Interviewer: What is the target?

Designer: It is the enzyme 6-carboxy-5,6,7,8-tetrahydropterin synthase. The site spans its N-terminal strand and a nearby loop and helix.

Interviewer: The target sequence is: MIYITRKASFNAAHKLSRPDWTEAQNTEVYGKCANPNWHGHNYQLYVTVKGEINPETGFLVDLKWLKDITNTYVVDKIDHKNLNLDVDFMKGKLASTENLAIAIWEELVNLIAESGAQLHSIKIYETENNFVEYFGQ

The starting 75-residue minibinder is: GRYRLRVNGEFVSLSEEELRELFRTLAKNGVEVNVLLEDASEDDDDDDEVFIRRDPDSPITEEQFKKLIEQIVNQ

Folding the sequences together gives this model.
């Protein structure tokens, strides 16, 4: 068994806001994270796949391919953008780090399965001390 | 492409084929590993940095693992 993790970084703005709530309700529940002017984070993303080394290729997956799909389907869709407004796979979702991790899993899981590997986890650091790790429940 | 592997505090440049052979040898020896790939930290938009850590449940010691890495890299 080998675990391979691709680390990536992106910057994005967001706020925590339920559209069916008033601004006062959102502020009461989410505090400063509901600020109507949005705020930004420098996220660190870790995409971990697992499986067995293919004896013919010497890889679990092509490492450049893993980098390229992470960039194409995730990082390039998010980086320097607004999670609430500009990221299609976040549409209709609360822009929390938990939901971001779940959405990224959903973008990658079938592509990685088709490669013969298994998506193991998505880990996202919102700040140095705050992270979420999702295992695909 | 090429990869930069950290060995004993220094980077060693590996071709893609050399890295594949490293993975084959680790698998053949039953060594479970965690591999981290990240962008190079330097300006010269060169090779990805690769970090390999032995899983604590692996059948070999950390010292044996380091020697195995050095042997593969130096062949």
């Amino acid at each position: 068994m080998i675990y391979i993790t691709r680390k990536a970084s992106f910057n994005a703005a967001h706020k925590l806001s339920r559209p069916d709530w008033t601004e006062a309700q959102n502020t009461e529940v989410y505090g400063k994270c509901a600020n109507p002017n949005w705020h930004g984070h420098n996220y660190q993303l870790y995409v971990t796949v697992k499986g067995e080394i293919n004896p013919e290729t010497g890889f679990l997956v092509d490492l450049k391919w893993l980098k390229d799909i992470t960039n194409t389907y995730v990082v390039d869709k998010i980086d320097h953008k607004n999670l609430n407004l500009d990221v299609d796979f976040m549409k209709g979702k609360l822009a929390s780090t938990e939901n971001l991790a779940i959405a990224i899993w959903e973008e990658l899981v079938n592509l990685i399965a088709e490669s013969g590997a298994q998506l193991h986890s998505i880990k996202i650091y919102e700040t140095e001390n705050n992270f979420v790790e999702y295992f695909g429940q | 492409g090429r990869y930069r592997l950290r060995v004993n505090g220094e980077f060693v440049s590996l071709s893609e084929e050399e890295l594949r052979e490293l993975f084959r040898t680790l698998a053949k020896n039953g060594v479970e590993v965690n591999v981290l790939l990240e962008d190079a930290s330097e300006d010269d938009d060169d090779d990805d940095e690769v970090f390999i850590r032995r899983d604590p449940d692996s059948p070999i010691t950390e010292e044996q693992f380091k020697k195995l890495i050095e042997q593969i890299v130096n062949q």

How are the mutations judged?

Designer: Each step is compared with the parent, the best design so far. All structures and binding changes are computed, with no measurement to confirm them.

Interviewer: Would D55A hurt the binder's grip?

Designer: No, predicted binding holds steady. Neither side chain makes lasting target contact from this binder loop, and the parent stays.

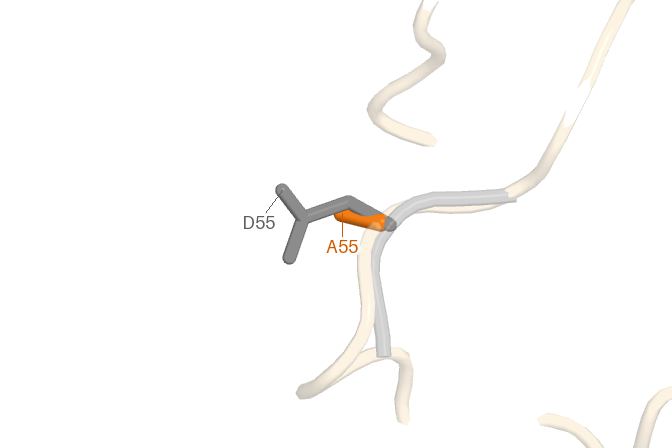
D55A, with the old side chain gray and the new orange; target residues, blue in close-ups, are too distant to appear. Each close-up shows one of several predicted models, with close polar atoms joined by dashes; only those that persist from model to model count as bonds in the text.

Interviewer: How would binding shift with L22I?

Designer: It is predicted to strengthen. Neither residue has steady target contact from this spot in helix 1, so contacts don't explain the gain. L22I is carried forward.

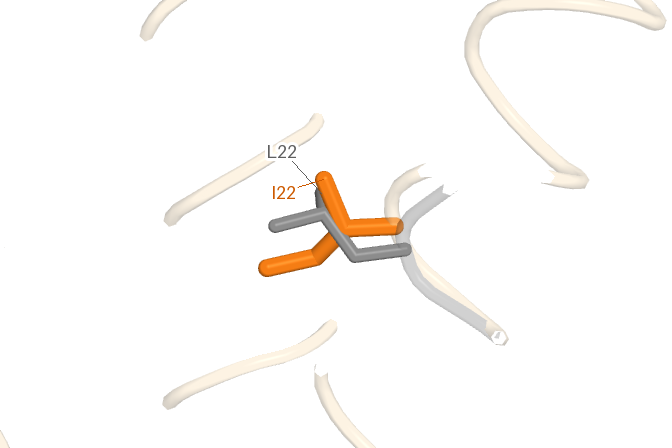
L22I, with no target residue near enough to draw.

Interviewer: Would R24T with V35P bind any differently from the parent?

Designer: Yes, far more weakly in the prediction, with no reliable bound arrangement. The parent's R24, in helix 1, contacts target P55 and G58, while its V35, in strand 3, pairs backbones with target Y3 and T5. Proline lacks an amide hydrogen and may break that pairing, though neither mutation is isolated.

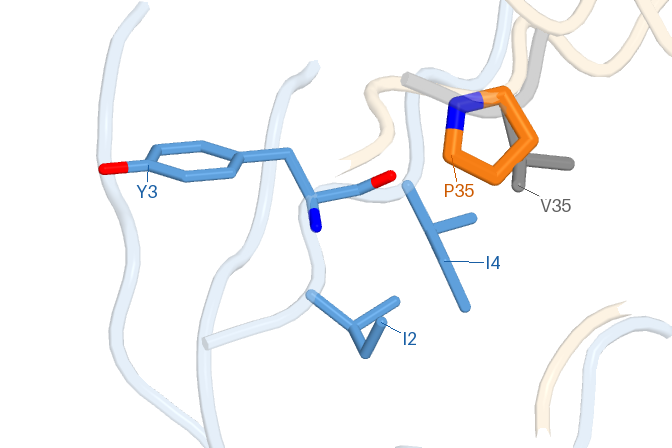
V35P beside target I2, Y3 and I4.

Interviewer: What happens to affinity with F23L and L37M?

Designer: Predicted affinity falls sharply. In helix 1, the smaller L23 keeps target I2 but loses I53. In strand 3, M37 retains the backbone pairing and contact with target L63, and adds R6 and K67. Extra contacts need not mean a better fit, and either mutation could be responsible.

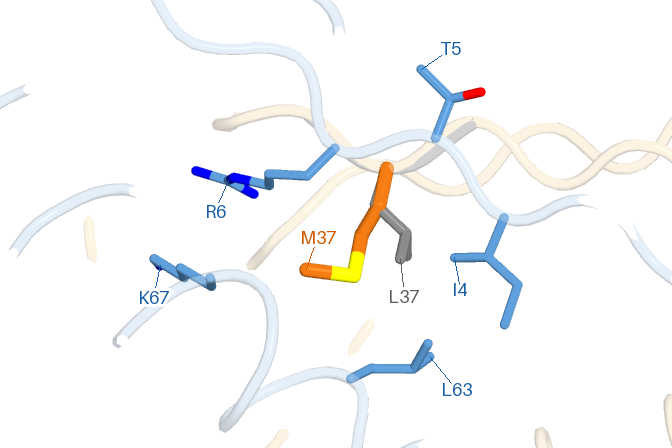
L37M among target R6, L63 and K67.

Interviewer: Would L36N disrupt binding?

Designer: Yes, modelled binding weakens. Binder L36, in strand 3, rests against target T5 and Y46, whereas asparagine only grazes T5. The polar side chain probably gives up useful hydrophobic packing.

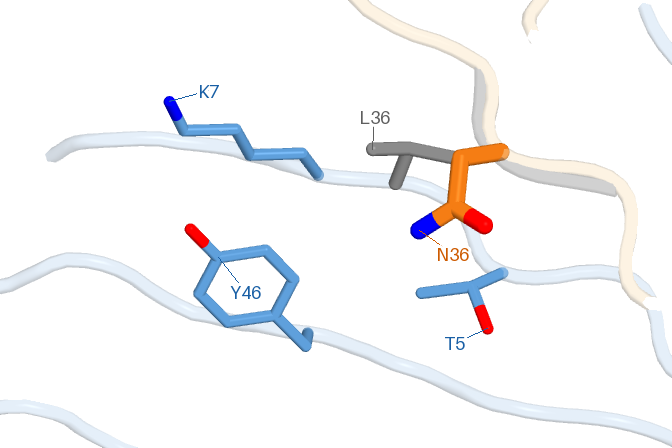
L36N near target T5, K7 and Y46.

Interviewer: Would L37T with D45E hurt the grip?

Designer: No, it is predicted to improve, and both join the parent. T37 keeps the backbone bonds to target T5 and K7 and trades L63 contact for R6. Binder loop position 45 has no steady contact either way. Threonine suits strands, but neither mutation can claim the credit alone.

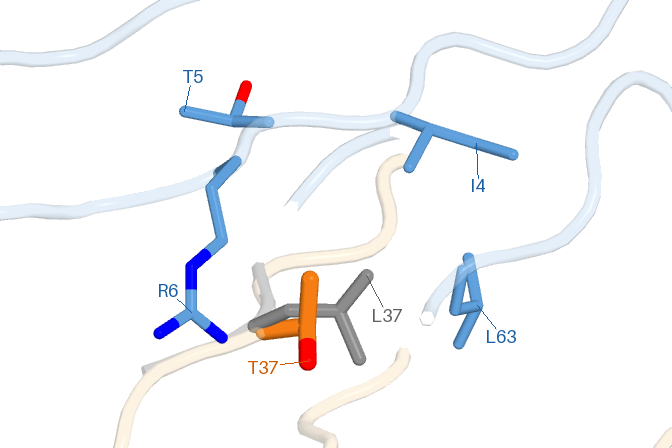
L37T beside target T5, R6 and L63.

Interviewer: How would binding shift if the binder took on R20Y?

Designer: It is expected to strengthen, making this the new parent. In helix 1, arginine lies against target G58 and F59. Tyrosine meets I53 and F59 and hydrogen-bonds to the backbone of L60 and V61, so a ring with a hydroxyl seems to suit this loop. Binder E16 also gains target D62 and L63, though binder F23 and R24 shed some loop contacts.

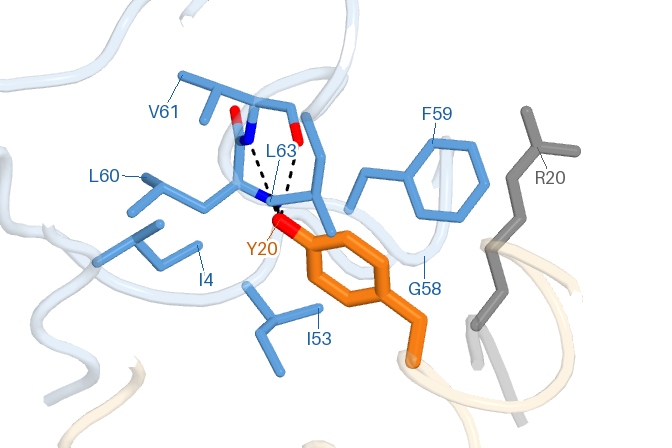
R20Y with target I53, F59, L60 and V61.

Interviewer: Would Y20L bind any differently?

Designer: Yes, more weakly, by prediction. Leucine has no hydroxyl for those backbone bonds and only brushes target T57 and G58. Binder E16 loses its hold on target D62 and L63 too. Hydrophobicity alone seems insufficient.

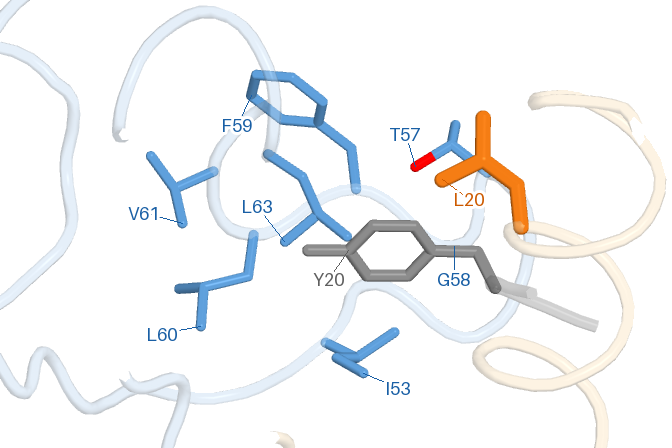
Y20L near target T57, G58, L60 and V61.

Interviewer: What happens to affinity with F23G and D39E?

Designer: Computed affinity falls. Glycine removes the ring that sits against target I2. Binder loop residue D39 forms salt bridges with target R6 and K67, which the longer glutamate hardly touches despite its equal charge. Some strand pairing also goes, and any of these losses could matter.

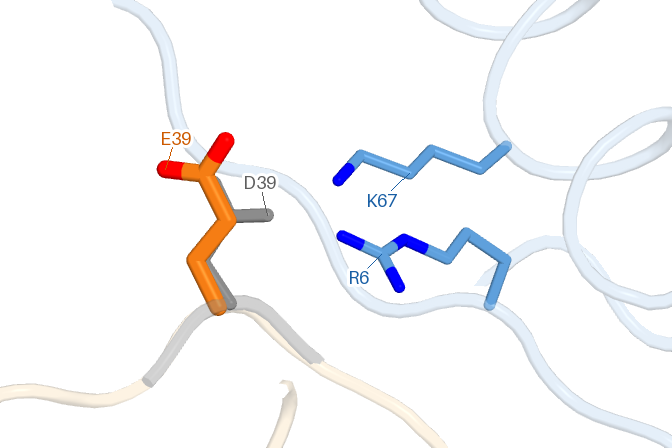
D39E beside target R6 and K67.

Interviewer: Would Y3L with R24N disrupt binding?

Designer: Yes, predicted binding weakens. The binder's Y3, in strand 1, leans on target L63, which leucine scarcely reaches. N24 keeps target I53 but loses arginine's hydrogen bond to the G58 backbone. Shorter reach may hurt at either position.

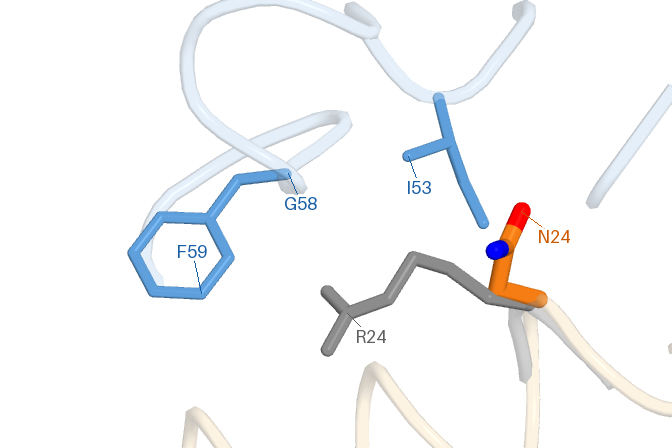
R24N near target I53, G58 and F59.

Interviewer: Would E16D with Y20Q hurt the grip?

Designer: Yes, the modelled grip loosens. In helix 1, D16 loses glutamate's contacts with target D62 and L63. Q20 keeps target F59 but loses I53, and bonds to the backbone of T57 instead of L60 and V61. This step cannot separate the two effects.

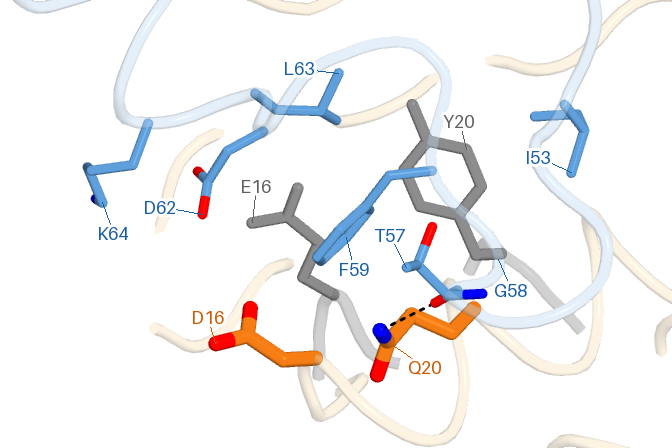
Y20Q and E16D with target T57, F59, D62 and L63.

Interviewer: How would binding shift with T37L?

Designer: It is predicted to stay about level, so T37 remains. In this parent, both residues pair with target T5 and K7 and touch L63. Threonine itself seems unnecessary here, leaving the earlier gain from L37T with D45E unexplained.

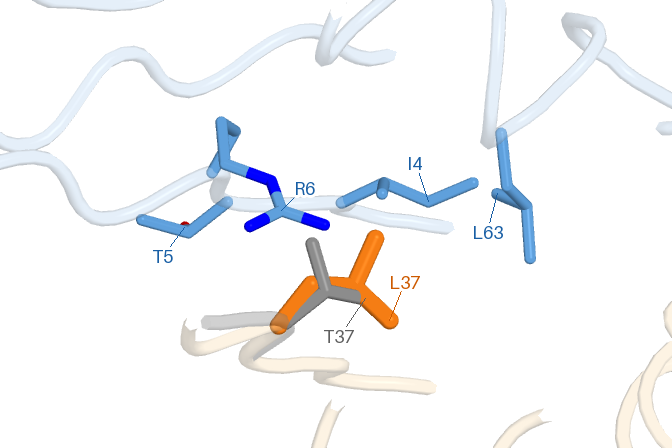
T37L beside target T5, R6 and L63.

Interviewer: Would E16D alone bind any differently from the parent?

Designer: Yes, computed binding is weaker. Despite the like charge of target D62, E16 lies against it and hydrogen-bonds to the L63 backbone. Aspartate, one carbon shorter, apparently cannot reach. Binder Y20 also loses its backbone bonds and target I53, suggesting that the two positions support each other.

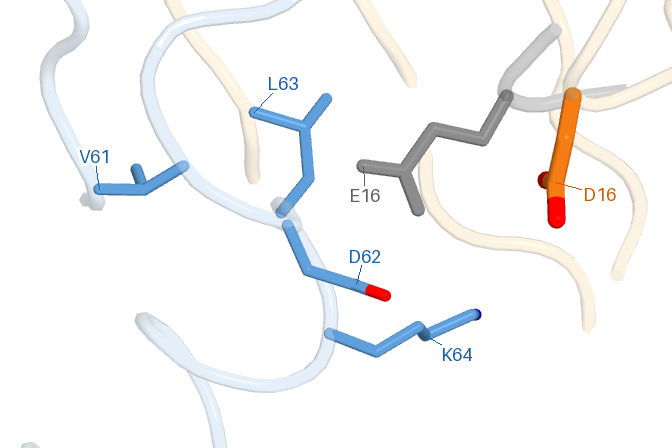
E16D near target D62, L63 and K64.

Interviewer: What happens to affinity when Y20S is introduced?

Designer: It drops in the prediction. Serine touches target G58 and F59, but its hydroxyl probably sits too far back to bond with L60 and V61. Binder E16 again lets go of target D62 and L63.

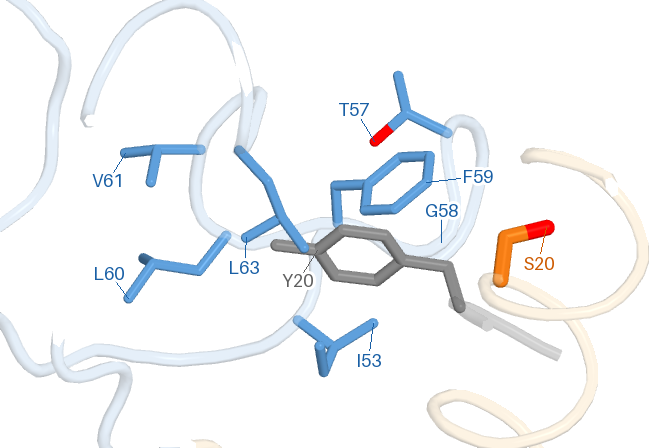
Y20S with target G58, F59, L60 and V61.

Interviewer: Would F23Y disrupt binding?

Designer: Yes, severely, according to the prediction. Tyrosine keeps target I2 and adds I53, yet binder E16 loses its packing and hydrogen bond. A hydroxyl may be costly among these hydrophobic residues and may shift the helix.

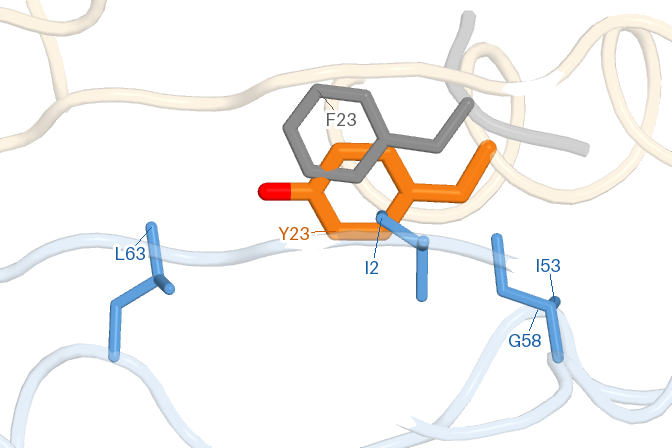
F23Y among target I2, I53, G58 and L63.

Interviewer: Would Y20Q with R24E hurt the grip?

Designer: Yes, weaker binding is expected. Q20 keeps target F59 and the V61 bond but loses I53 and L60. E24 reverses the charge and only skims target I53 and G58, without arginine's hydrogen bond. Both may contribute.

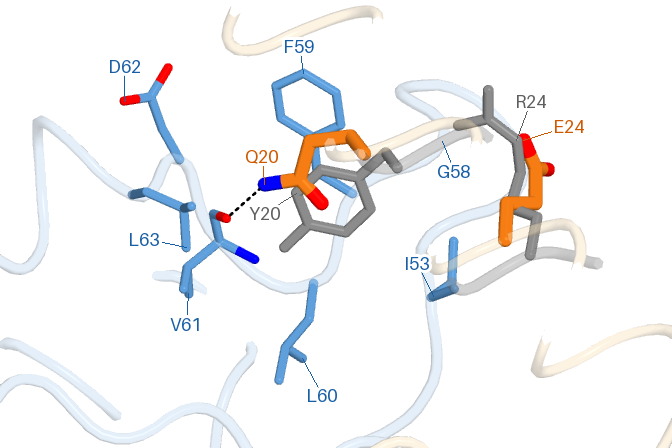
Y20Q and R24E near target I53, G58, F59 and V61.

Interviewer: How would binding shift with N34M?

Designer: It is predicted to weaken. In strand 3, methionine settles against target Y3, which asparagine hardly meets, but binder E16 loses its hold on target D62 and L63. The local gain may come at the expense of fit elsewhere.

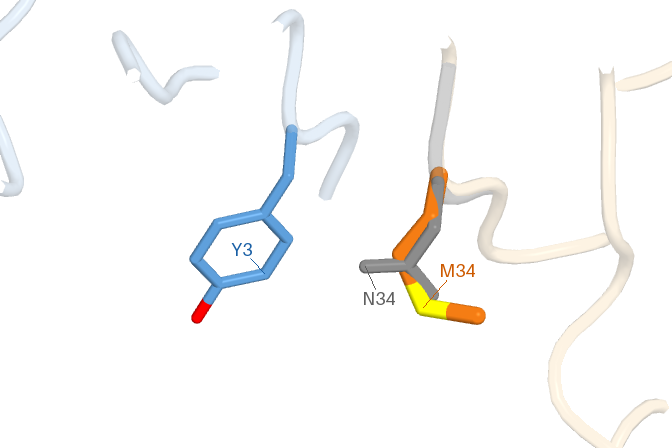
N34M beside target Y3.

Interviewer: Which design comes out best?

Designer: The one carrying R20Y, L22I, L37T and D45E. It is predicted to bind far better than the start, with a confidently modelled interface. Its sequence is: GRYRLRVNGEFVSLSEEELYEIFRTLAKNGVEVNVLTEDASEDDEDDDEVFIRRDPDSPITEEQFKKLIEQIVNQ

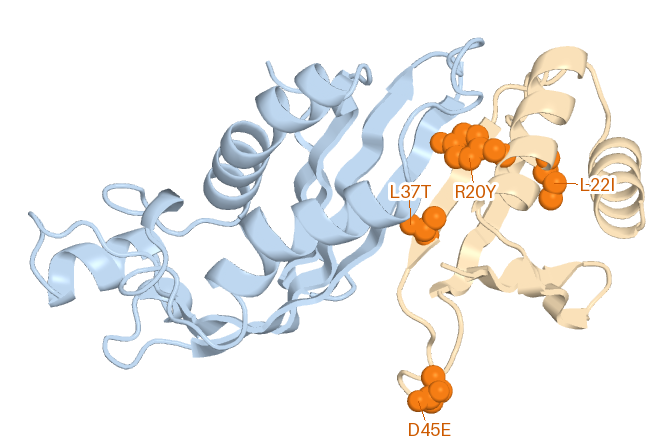
The final complex, with the target pale blue, the binder pale orange and side chains that differ from the start as orange spheres.

Interviewer: What does this target want from a binder?

Designer: The predictions favor a strand that pairs with the target's N-terminal strand through binder V33, V35 and position 37, where threonine or leucine serves. Hydrophobic L36 covers target T5 and Y46. Acidic binder residues meet basic ones on the target: E38 pairs with K7, and D39 and D48 with R6 and K67.

On helix 1, they favor tyrosine at 20 for packing and backbone bonds, glutamate's reach at 16, and phenylalanine at 23 against target I2. Isoleucine is preferred at 22, without evident contact. They disfavor shortening 16, leucine or serine at 20, a hydroxyl at 23, methionine at 34 and asparagine at 36. Proline in the pairing strand and replacing binder Y3, R24 or D39 also look risky, though that evidence comes only from paired mutations.